An antibody Fv against a DUF3024 domain protein: notes on successive designs

The most distinctive residue of this site is a tyrosine five places from the target's C-terminus, in a loop that both antibody chains reach. The target is a DUF3024 domain-containing protein from Lewinellaceae, and the binder is an antibody Fv with a heavy chain (H:) and a light chain (L:). Every structure and every outcome below was computed by a prediction model, and none has been tested at the bench. Residues are numbered sequentially along each chain.

Target sequence: MDNIKEYLDQYVQSIRPPAEIRPNLDINYSIENHSVYINEVRPRDYGNLADYRSYPNVKFTYVKSRNIWKIYWMRADLKWHAYTPAKEVNTIEDAIKVYDADEYGCFKG
Starting design: VH: QVQLQQSGPELVKPGASVKISCKASGYIFTKYNLSWVKQRPGEGPEWIGRINPGKGISSSTGKFKDKATLTADKSSNTAYIHLSSLTSEDSAVYFCARMEYKSPFSYWGQGTTLTVSS VL: DIQMTQSPASLSASVGEAVTITCRLSENDTDYAAWYQQKQGKSPQLLVYRARPLAEGVPSRFSGSGSGTQFSLKINSLQPEDFGTYYCQHRSEFEITFGGGTKLEIK

This is the structural model for those sequences.
Amino acid sequence: MDNIKEYLDQYVQSIRPPAEIRPNLDINYSIENHSVYINEVRPRDYGNLADYRSYPNVKFTYVKSRNIWKIYWMRADLKWHAYTPAKEVNTIEDAIKVYDADEYGCFKG
Amino acid sequence: QVQLQQSGPELVKPGASVKISCKASGYIFTKYNLSWVKQRPGEGPEWIGRINPGKGISSSTGKFKDKATLTADKSSNTAYIHLSSLTSEDSAVYFCARMEYKSPFSYWGQGTTLTVSS
Amino acid sequence: DIQMTQSPASLSASVGEAVTITCRLSENDTDYAAWYQQKQGKSPQLLVYRARPLAEGVPSRFSGSGSGTQFSLKINSLQPEDFGTYYCQHRSEFEITFGGGTKLEIK
Repeated sequence: MDNIKEYLDQYVQSIRPPAEIRPNLDINYSIENHSVYINEVRPRDYGNLADYRSYPNVKFTYVKSRNIWKIYWMRADLKWHAYTPAKEVNTIEDAIKVYDADEYGCFKG
Repeated sequence: QVQLQQSGPELVKPGASVKISCKASGYIFTKYNLSWVKQRPGEGPEWIGRINPGKGISSSTGKFKDKATLTADKSSNTAYIHLSSLTSEDSAVYFCARMEYKSPFSYWGQGTTLTVSS
Repeated sequence: DIQMTQSPASLSASVGEAVTITCRLSENDTDYAAWYQQKQGKSPQLLVYRARPLAEGVPSRFSGSGSGTQFSLKINSLQPEDFGTYYCQHRSEFEITFGGGTKLEIK
């Protein structure tokens, strides 16, 4: 877990929108327990820069006993669902490749 | 300012192929997925598929799997749809559209009219 | 395959009236709906994304609502520029689907 933070920092910085867009849409990540989240950060109401919210696009969950990562995406029922095209991958780098490609438009807009 | 400029109208015969272009400007072409949409006169839009221009990865609906091929050229910031084995059912306006974060389509090309006629 | 039924297919209304357009999905799907306005001969323009937020520049007389199998677009106090055709759009897990449209005409 701790050895992935430098990789995640570099990746997230490389995908942030241009600086002029960031007040209305930005990207970050968070780590909670054994899960990594990549988040869309934007105001709840467009233009209201005092009320920012974080909306997770994807969750990667590390399963220590199997040394794998599970990939989930959030749907409108507000629950995490397995990402059917690639439910499990071996490394965080492979999880990021799946997210970055976003082959079916499930994670990013 | 974001702009998607499509190639001009096409008039073709049945059985032929056509390639429609969509040239992007005003944003980083490789950072956004780009979709193609078909609209016949008097009908609603119909989604064909999408392409990730940075990776060259595309996906489309089963209806269009053997009809349409989506490609992109990063050096010219241009996406293409290649339509093959044309019939009169392919006569429509074809749009390219850029996908936003968690928003379907904020920016659209002006449309390209394809007429398939003997 | 998820079917998307938009109603009504056509609607006549006067300037200043309020109207509501509805889209229903054949199955409960957990993804988002969007709404577009299209003028004849033009490309669609995004009005609402992810069911509720308005796109940049869209007047506050437009509002979106709904979740699950039913989504609505409401236009309060119609203006002359609001006449045209409206489409809802939904994405399933892998595909994007548009409604059949609602033609909004001046009465």

That tyrosine is target Y104. In the starting model, H:R50 hydrogen-bonded to its backbone and packed on it, H:S59 and L:F94 packed on it, and L:R91 hydrogen-bonded to the backbone of Y104 and G105. Nearby, H:K55 formed a salt bridge with target D100 and H:N52 hydrogen-bonded to the backbone of A101. At the other edge of the light chain, L:D29 and L:T30 both engaged target R75. Each candidate below was compared with the running best, which at first was this starting design.

The first candidate carried two light-chain replacements, T to I at position 30 and E to F at position 56. L:T30, in CDR-L1, had hydrogen-bonded to target R75; L:E56, in CDR-L2, had no steady contact. The pair was predicted to be tolerated, level with the running best, which stayed as it was. L:I30 packed on R75, D77 and H81 and gained a backbone-to-backbone hydrogen bond with A76, while L:F56 still touched nothing steadily. Greasy contact had probably made up for the lost polar one.

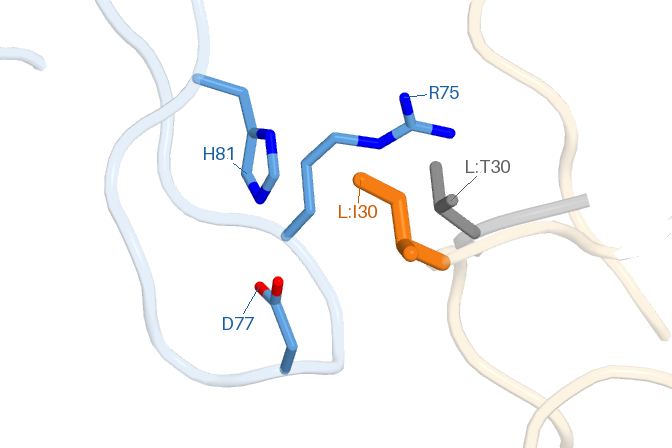
L: T to I at position 30, with the old side chain in gray, the new one in orange and target residues R75, D77 and H81 in blue. Here and below, any dashes link polar atoms that lie close in one sampled model; the text follows the consensus of the predictions, so the two can differ.

Next came T to V at position 30 and F to Y at position 94, both in the light chain. L:F94, in CDR-L3, had packed on target P85 and Y104, and L:T30 had held R75. The modelled interface neither gained nor lost noticeably, so neither replacement was kept. L:V30 packed on R75 and D77 and paired backbone to backbone with A76; L:Y94 packed on the same two residues as before, presumably because it kept the aromatic ring.

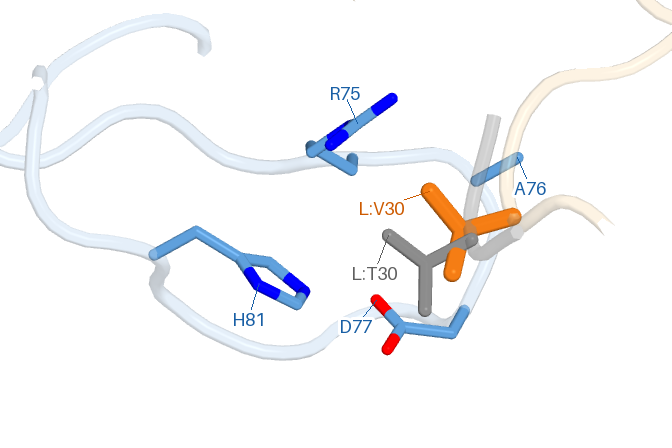
L: T to V at position 30, shown with target residues R75, A76, D77 and H81.

Another candidate paired H: Y to T at position 101 with L: F to P at position 94. H:Y101, in CDR-H3, had made no steady contact, whereas L:F94 packed on P85 and Y104. Together the replacements were predicted to be severely damaging, and the running best stood. The model gave no trustworthy placement for either new residue, so the contacts cannot explain the result. Proline lacks the aromatic ring that F and Y share, which may have mattered, but the two changes were not separated.

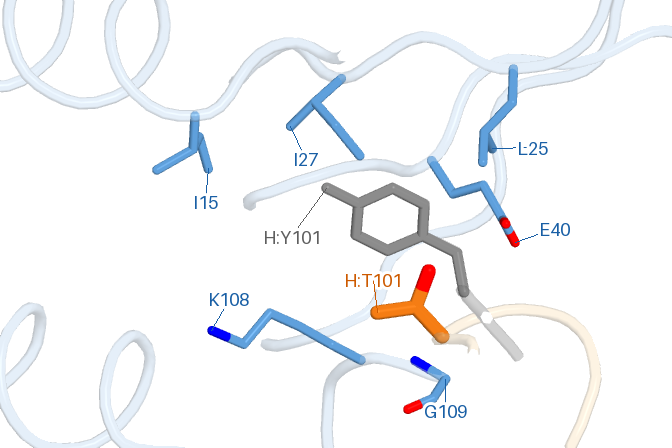
H: Y to T at position 101, shown with target residues I15, L25, I27, E40, K108 and G109.

Two heavy-chain replacements followed, I to F at position 57 in CDR-H2 and M to Y at position 99 in CDR-H3. H:I57 had packed on target A101 and E103, and H:M99 on G109. The pair was expected to bind about as well as the running best, and was not carried forward. Both new residues packed on the same partners as the old ones, and H:N33 also came to rest on G109, though H:S59 lost its packing on Y104. These surfaces apparently accept an aromatic ring in place of an aliphatic side chain.

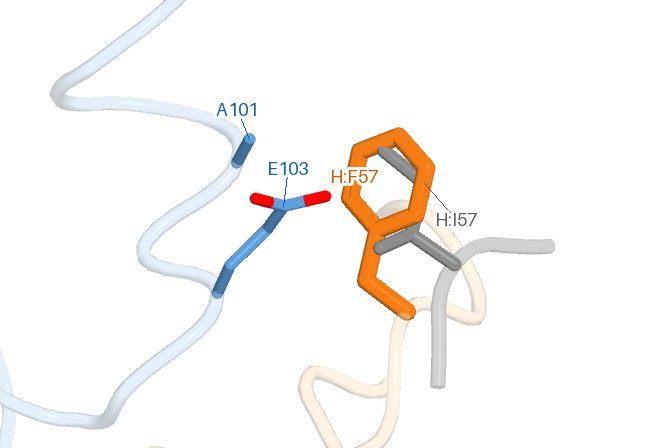
H: I to F at position 57, shown with target residues A101 and E103.

The following candidate changed S to R at position 59 in the heavy chain and F to W at position 94 in the light chain. H:S59 had hydrogen-bonded to the backbone of E103 and packed on Y104, the same tyrosine that L:F94 packed on. The modelled interface deteriorated plainly, and both replacements were dropped. Neither new side chain was placed reliably, so no contact accounts for the loss. Both are larger than what they replaced, and crowding around Y104 is one possible reason.

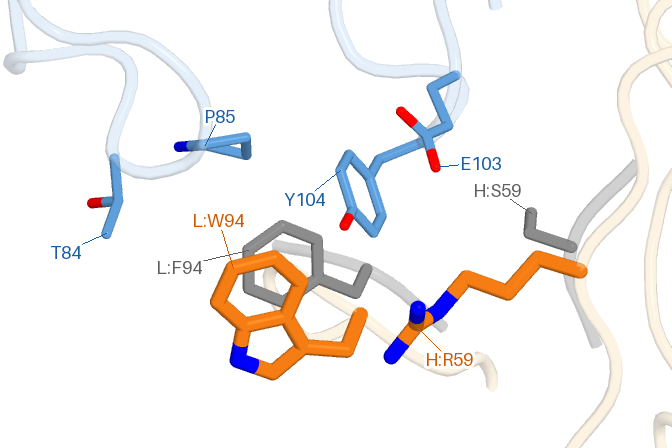
L: F to W at position 94 and H: S to R at position 59, shown with target residues T84, P85, E103 and Y104.

Four replacements then came together: H: E to Y at position 100, and L: T to D at position 30, R to S at position 91 and E to M at position 93. H:E100 had only grazed G109. L:T30 bonded to R75, L:R91 to the backbone of Y104 and G105, and L:E93 packed on W73 and hydrogen-bonded to T84. The set was expected to be a plainly weaker binder, and none of it was kept. The model was unsure where all four new residues sat. Serine is too short to replace arginine's long reach, so the loss of L:R91 is a plausible contributor, but nothing here isolates it.

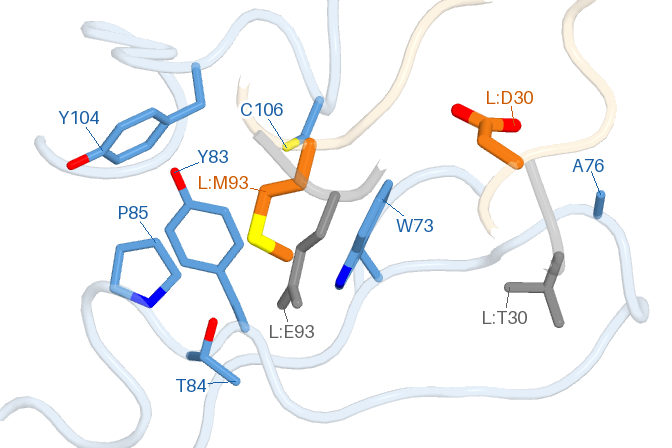
L: E to M at position 93 and T to D at position 30, shown with target residues W73, A76, Y83, T84, P85, Y104 and C106.

Attention moved to K to S at position 55 and S to P at position 103, both in the heavy chain. H:K55 had formed the salt bridge with D100, while H:S103, in CDR-H3, had only brushed G109. The change was predicted to be tolerated, and the running best remained in place. Neither new residue held a steady contact, though H:N33 picked up a hydrogen bond to the backbone of D102. That new bond may have offset the missing salt bridge.

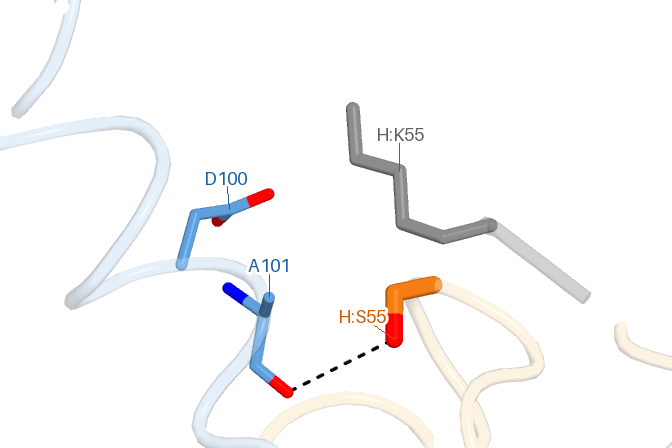
H: K to S at position 55, shown with target residues D100 and A101.

The next candidate combined N to H at position 33, in CDR-H1, with Y to K at position 101, in CDR-H3, both in the heavy chain. H:N33 had made only slight contact with D102, and H:Y101 none that was steady. The pair was predicted to be strongly advantageous, and both replacements were carried forward. H:H33 hydrogen-bonded to the backbone of D102 and G105 and packed on both. H:K101 hydrogen-bonded to N57 and to the backbone of P56, and packed on G109. Two idle positions had become polar anchors, the likely reason for the gain, though their shares cannot be divided.

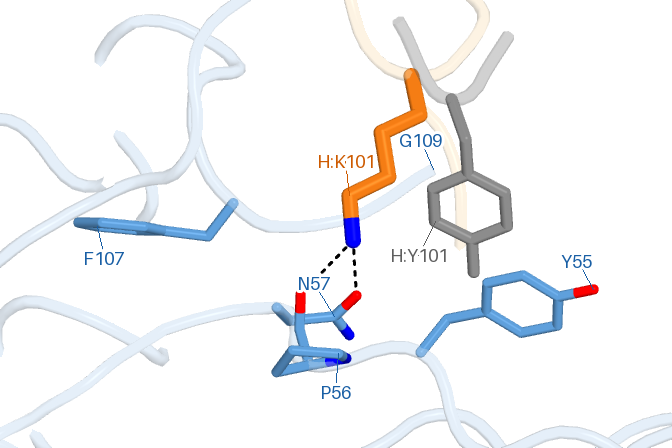
H: Y to K at position 101, shown with target residues Y55, P56, N57, F107 and G109.

On that new background, K to G at position 31 was tried with K to R at position 101, again in the heavy chain. H:K31, in CDR-H1, had packed on L25 and formed a salt bridge with E40; H:K101 had its contacts with P56, N57 and G109. The candidate was expected to be a clearly weaker binder, and the running best was unchanged. H:G31, with no side chain, merely grazed K108. H:R101 formed a salt bridge with E40 but sat close to R42, whose like charge probably worked against it.

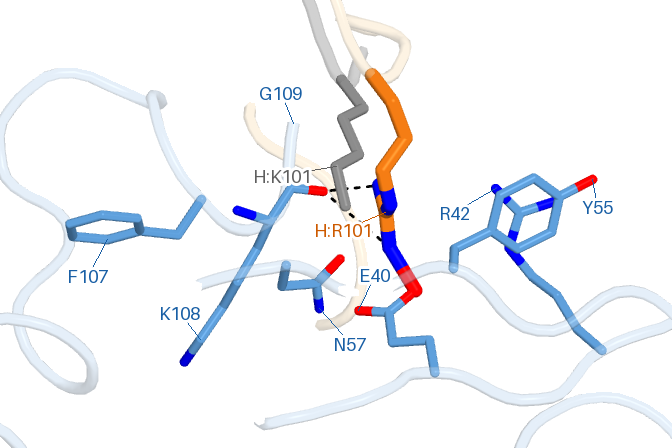
H: K to R at position 101, shown with target residues E40, R42, Y55, N57, F107, K108 and G109.

Then K to Y at position 31 was joined by K to H at position 102, in CDR-H3. H:K31 had held L25 and E40, and H:K102 had lightly touched M74, R75, A76 and L78. The modelled interface improved plainly, and both heavy-chain replacements joined the running best. H:Y31 packed on P17, L25 and I27 and hydrogen-bonded to the backbone of I15, while H:H102 packed on M74, R75 and A76. An aromatic ring probably suits the greasy patch around L25 better than a charged chain does.

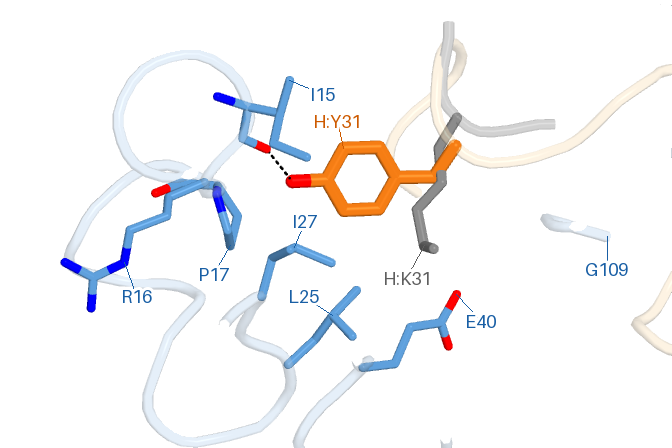
H: K to Y at position 31, shown with target residues I15, R16, P17, L25, I27, E40 and G109.

A further candidate replaced I with Y at position 57 in the heavy chain and F with W at position 94 in the light chain. H:I57 had packed on A101 and E103; L:F94 now packed on P85, Y104 and C106. Together they were predicted to be heavily damaging, and both were discarded. H:Y57 kept only A101, and L:W94 packed on T84, P85 and Y104. H:H33 also lost its bonds to G109, and H:N52 its bond to the backbone of D100. The polar hydroxyl or the bulkier indole may have disturbed the fit; the model does not say which.

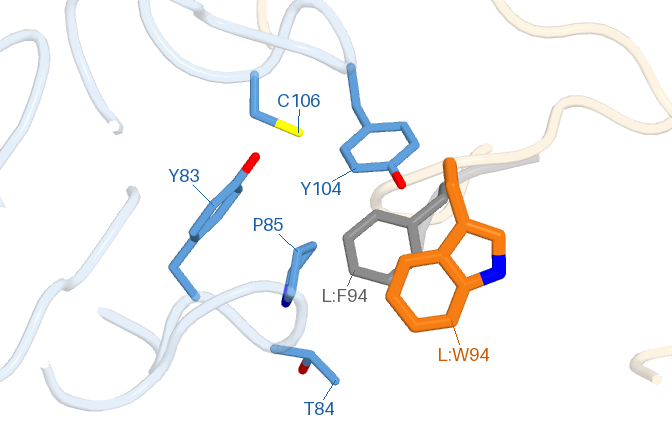
L: F to W at position 94, shown with target residues Y83, T84, P85, Y104 and C106.

Position 31 of the heavy chain returned as Y to W, together with Y to L at position 32 in CDR-L1. H:Y31 had packed on P17, L25 and I27 with its bond to the I15 backbone, and L:Y32 had packed on A76 and D77. The outcome was level, and the running best stayed. H:W31 kept all three packing partners but not the bond to I15; L:L32 kept A76 alone. Keeping a large aromatic ring against the greasy patch was probably enough.

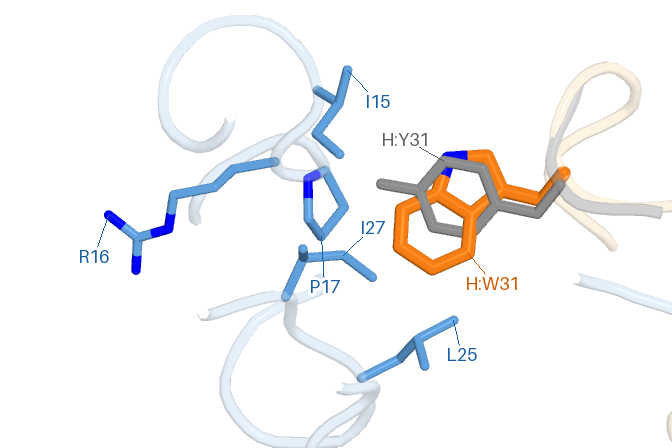
H: Y to W at position 31, shown with target residues I15, R16, P17, L25 and I27.

Next, Y to R at heavy-chain position 31 was combined with D to Y at light-chain position 29. H:Y31 had its greasy packing, and L:D29 its salt bridge with R75. The pair was predicted to be damaging, and neither change was kept. H:R31 packed on L25 and G109 and paired with E40, but lay near the like charge of R42. L:Y29 had no steady contact, and L:T30 let go of R75 as well. Charge is the likely theme at both positions: one unwelcome positive charge gained, one useful negative charge lost.

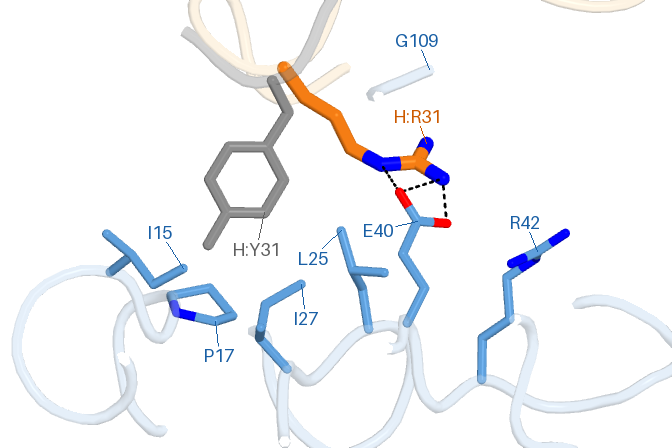
H: Y to R at position 31, shown with target residues I15, P17, L25, I27, E40, R42 and G109.

Two light-chain replacements came next, T to E at position 30 and S to T at position 92. L:T30 had bonded to R75 and packed on H81, and L:S92, in CDR-L3, had scarcely touched R75. The candidate was predicted to be tolerated, without displacing the running best. L:E30 hydrogen-bonded to H81 and packed on it, and L:T92 was as marginal as the serine. L:D29 exchanged its salt bridge with R75 for a hydrogen bond from its own backbone, so gains and losses seemed to balance.

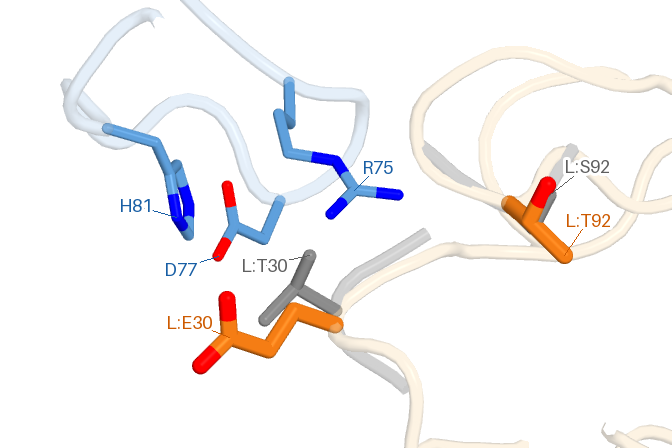
L: T to E at position 30 and S to T at position 92, shown with target residues R75, D77 and H81.

The same S to T at light-chain position 92 then appeared with Y to A at heavy-chain position 31. H:Y31 had its packing on P17, L25 and I27, and L:S92 its faint touch on R75. The modelled interface deteriorated plainly, and the running best was kept. H:A31 only skimmed L25, K108 and G109, and H:H33 lost its bonds to G109. Because L:T92 had just been tolerated in other company, the loss of the ring at H:31 is the likelier cause.

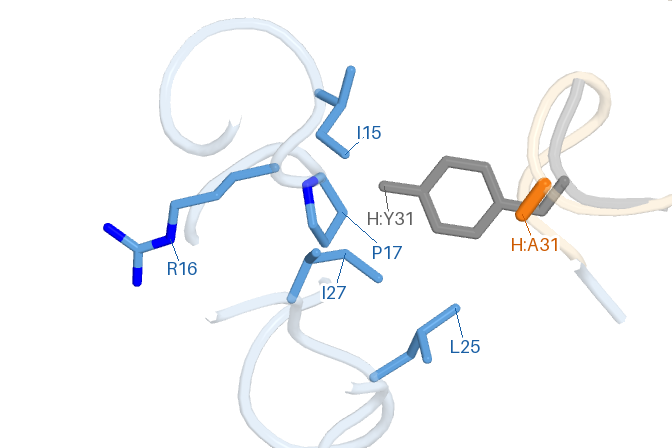
H: Y to A at position 31, shown with target residues I15, R16, P17, L25 and I27.

Another heavy-chain pair was H to F at position 33 and N to V at position 52. H:H33 had hydrogen-bonded to the backbone of D102 and G109 and packed on D102 and G105; H:N52 had bonded to the backbone of D100 and A101. The candidate was expected to be a far weaker binder, and was set aside. H:F33 still packed on D102 and G105 but made no hydrogen bonds, and H:V52 barely met A101 and D102. Nonpolar side chains could not replace that hydrogen bonding, which probably explains much of the drop.

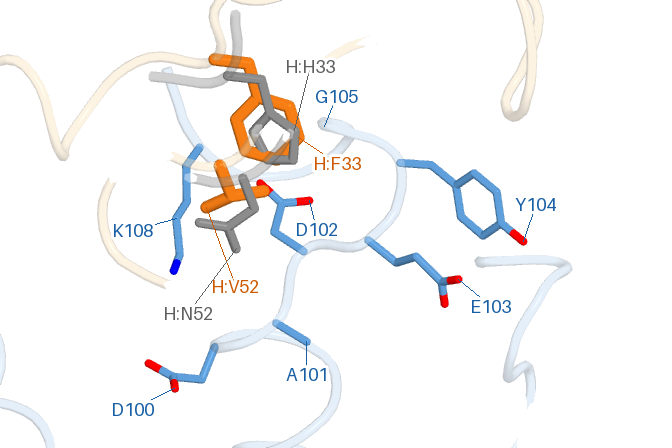
H: H to F at position 33 and N to V at position 52, shown with target residues D100, A101, D102, E103, Y104, G105 and K108.

The last candidate had four replacements: H: I to Y at position 28, and L: T to D at position 30, Y to D at position 32 and E to M at position 93. H:I28, in CDR-H1, had packed on I21; L:T30 had held R75 and H81; L:Y32 had packed on A76 and D77; and L:E93 had contacted T84. The set was predicted to be advantageous, by a plain margin, and all four were carried forward. H:Y28 packed on P17, P18 and L25, L:D30 formed a salt bridge with R75, L:D32 kept A76, and L:M93 packed on W73, Y83 and P85. Opposite charge at R75 and greasy contact around W73 are likely contributors, but no single change can be credited.

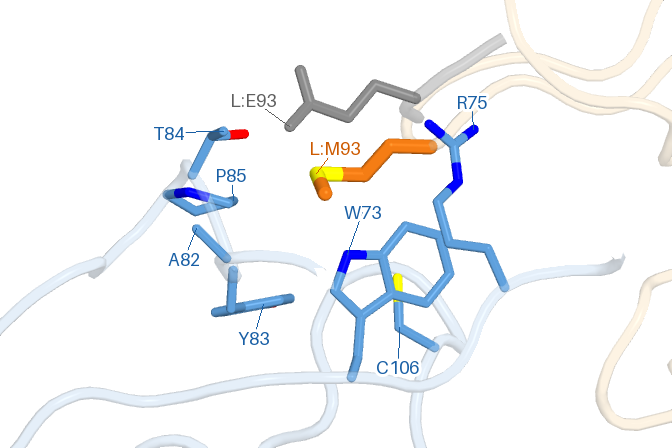
L: E to M at position 93, shown with target residues W73, R75, A82, Y83, T84, P85 and C106.

That candidate was the overall best, predicted to be far better than the starting design. It differed from the start by H: Y28, Y31, H33, K101 and H102, and L: D30, D32 and M93.

Final design: VH: QVQLQQSGPELVKPGASVKISCKASGYYFTYYHLSWVKQRPGEGPEWIGRINPGKGISSSTGKFKDKATLTADKSSNTAYIHLSSLTSEDSAVYFCARMEKHSPFSYWGQGTTLTVSS VL: DIQMTQSPASLSASVGEAVTITCRLSENDDDDAAWYQQKQGKSPQLLVYRARPLAEGVPSRFSGSGSGTQFSLKINSLQPEDFGTYYCQHRSMFEITFGGGTKLEIK

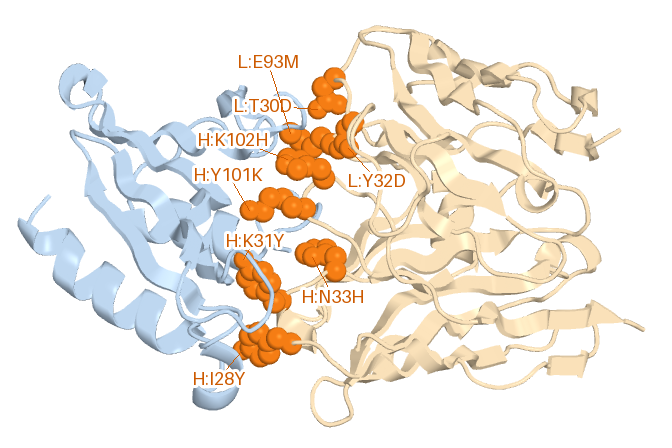
The whole final complex, with the target in pale blue, the binder in pale orange and the side chains that differ from the start as orange spheres.

Taken together, the predictions favored a binder that grips the target's C-terminal loop with polar side chains and covers the neighboring greasy patches with rings. Around Y104, H:R50 and L:R91 reached the loop's backbone throughout the leading designs, and H:33 favored a histidine that could both pack and hydrogen-bond; phenylalanine there, tried alongside the loss of H:N52, fared far worse. H:31 gave the clearest lesson: Y or W against L25 and its neighbors did well, while G, A and R all appeared in weaker candidates. H:Y28 extended that aromatic cover in the final design. H:101 favored lysine, near N57, over arginine, which approached R42, though arginine was tested only beside another change.

On the light chain, R75 called for negative charge. L:D29 supplied it from the start and L:D30 added to it, although position 30 also tolerated I, V and E. L:93 accepted methionine against W73, Y83 and P85, in one losing set and in the final one, so its own value remains open. L:94 favored F or Y; W and P appeared only in weaker candidates, always with a partner change. The salt bridge from H:K55 to D100 looked dispensable when serine was tried. What the predictions advised against was extra positive charge near R42, small residues at H:31, and the loss of hydrogen-bonding side chains facing the C-terminal loop.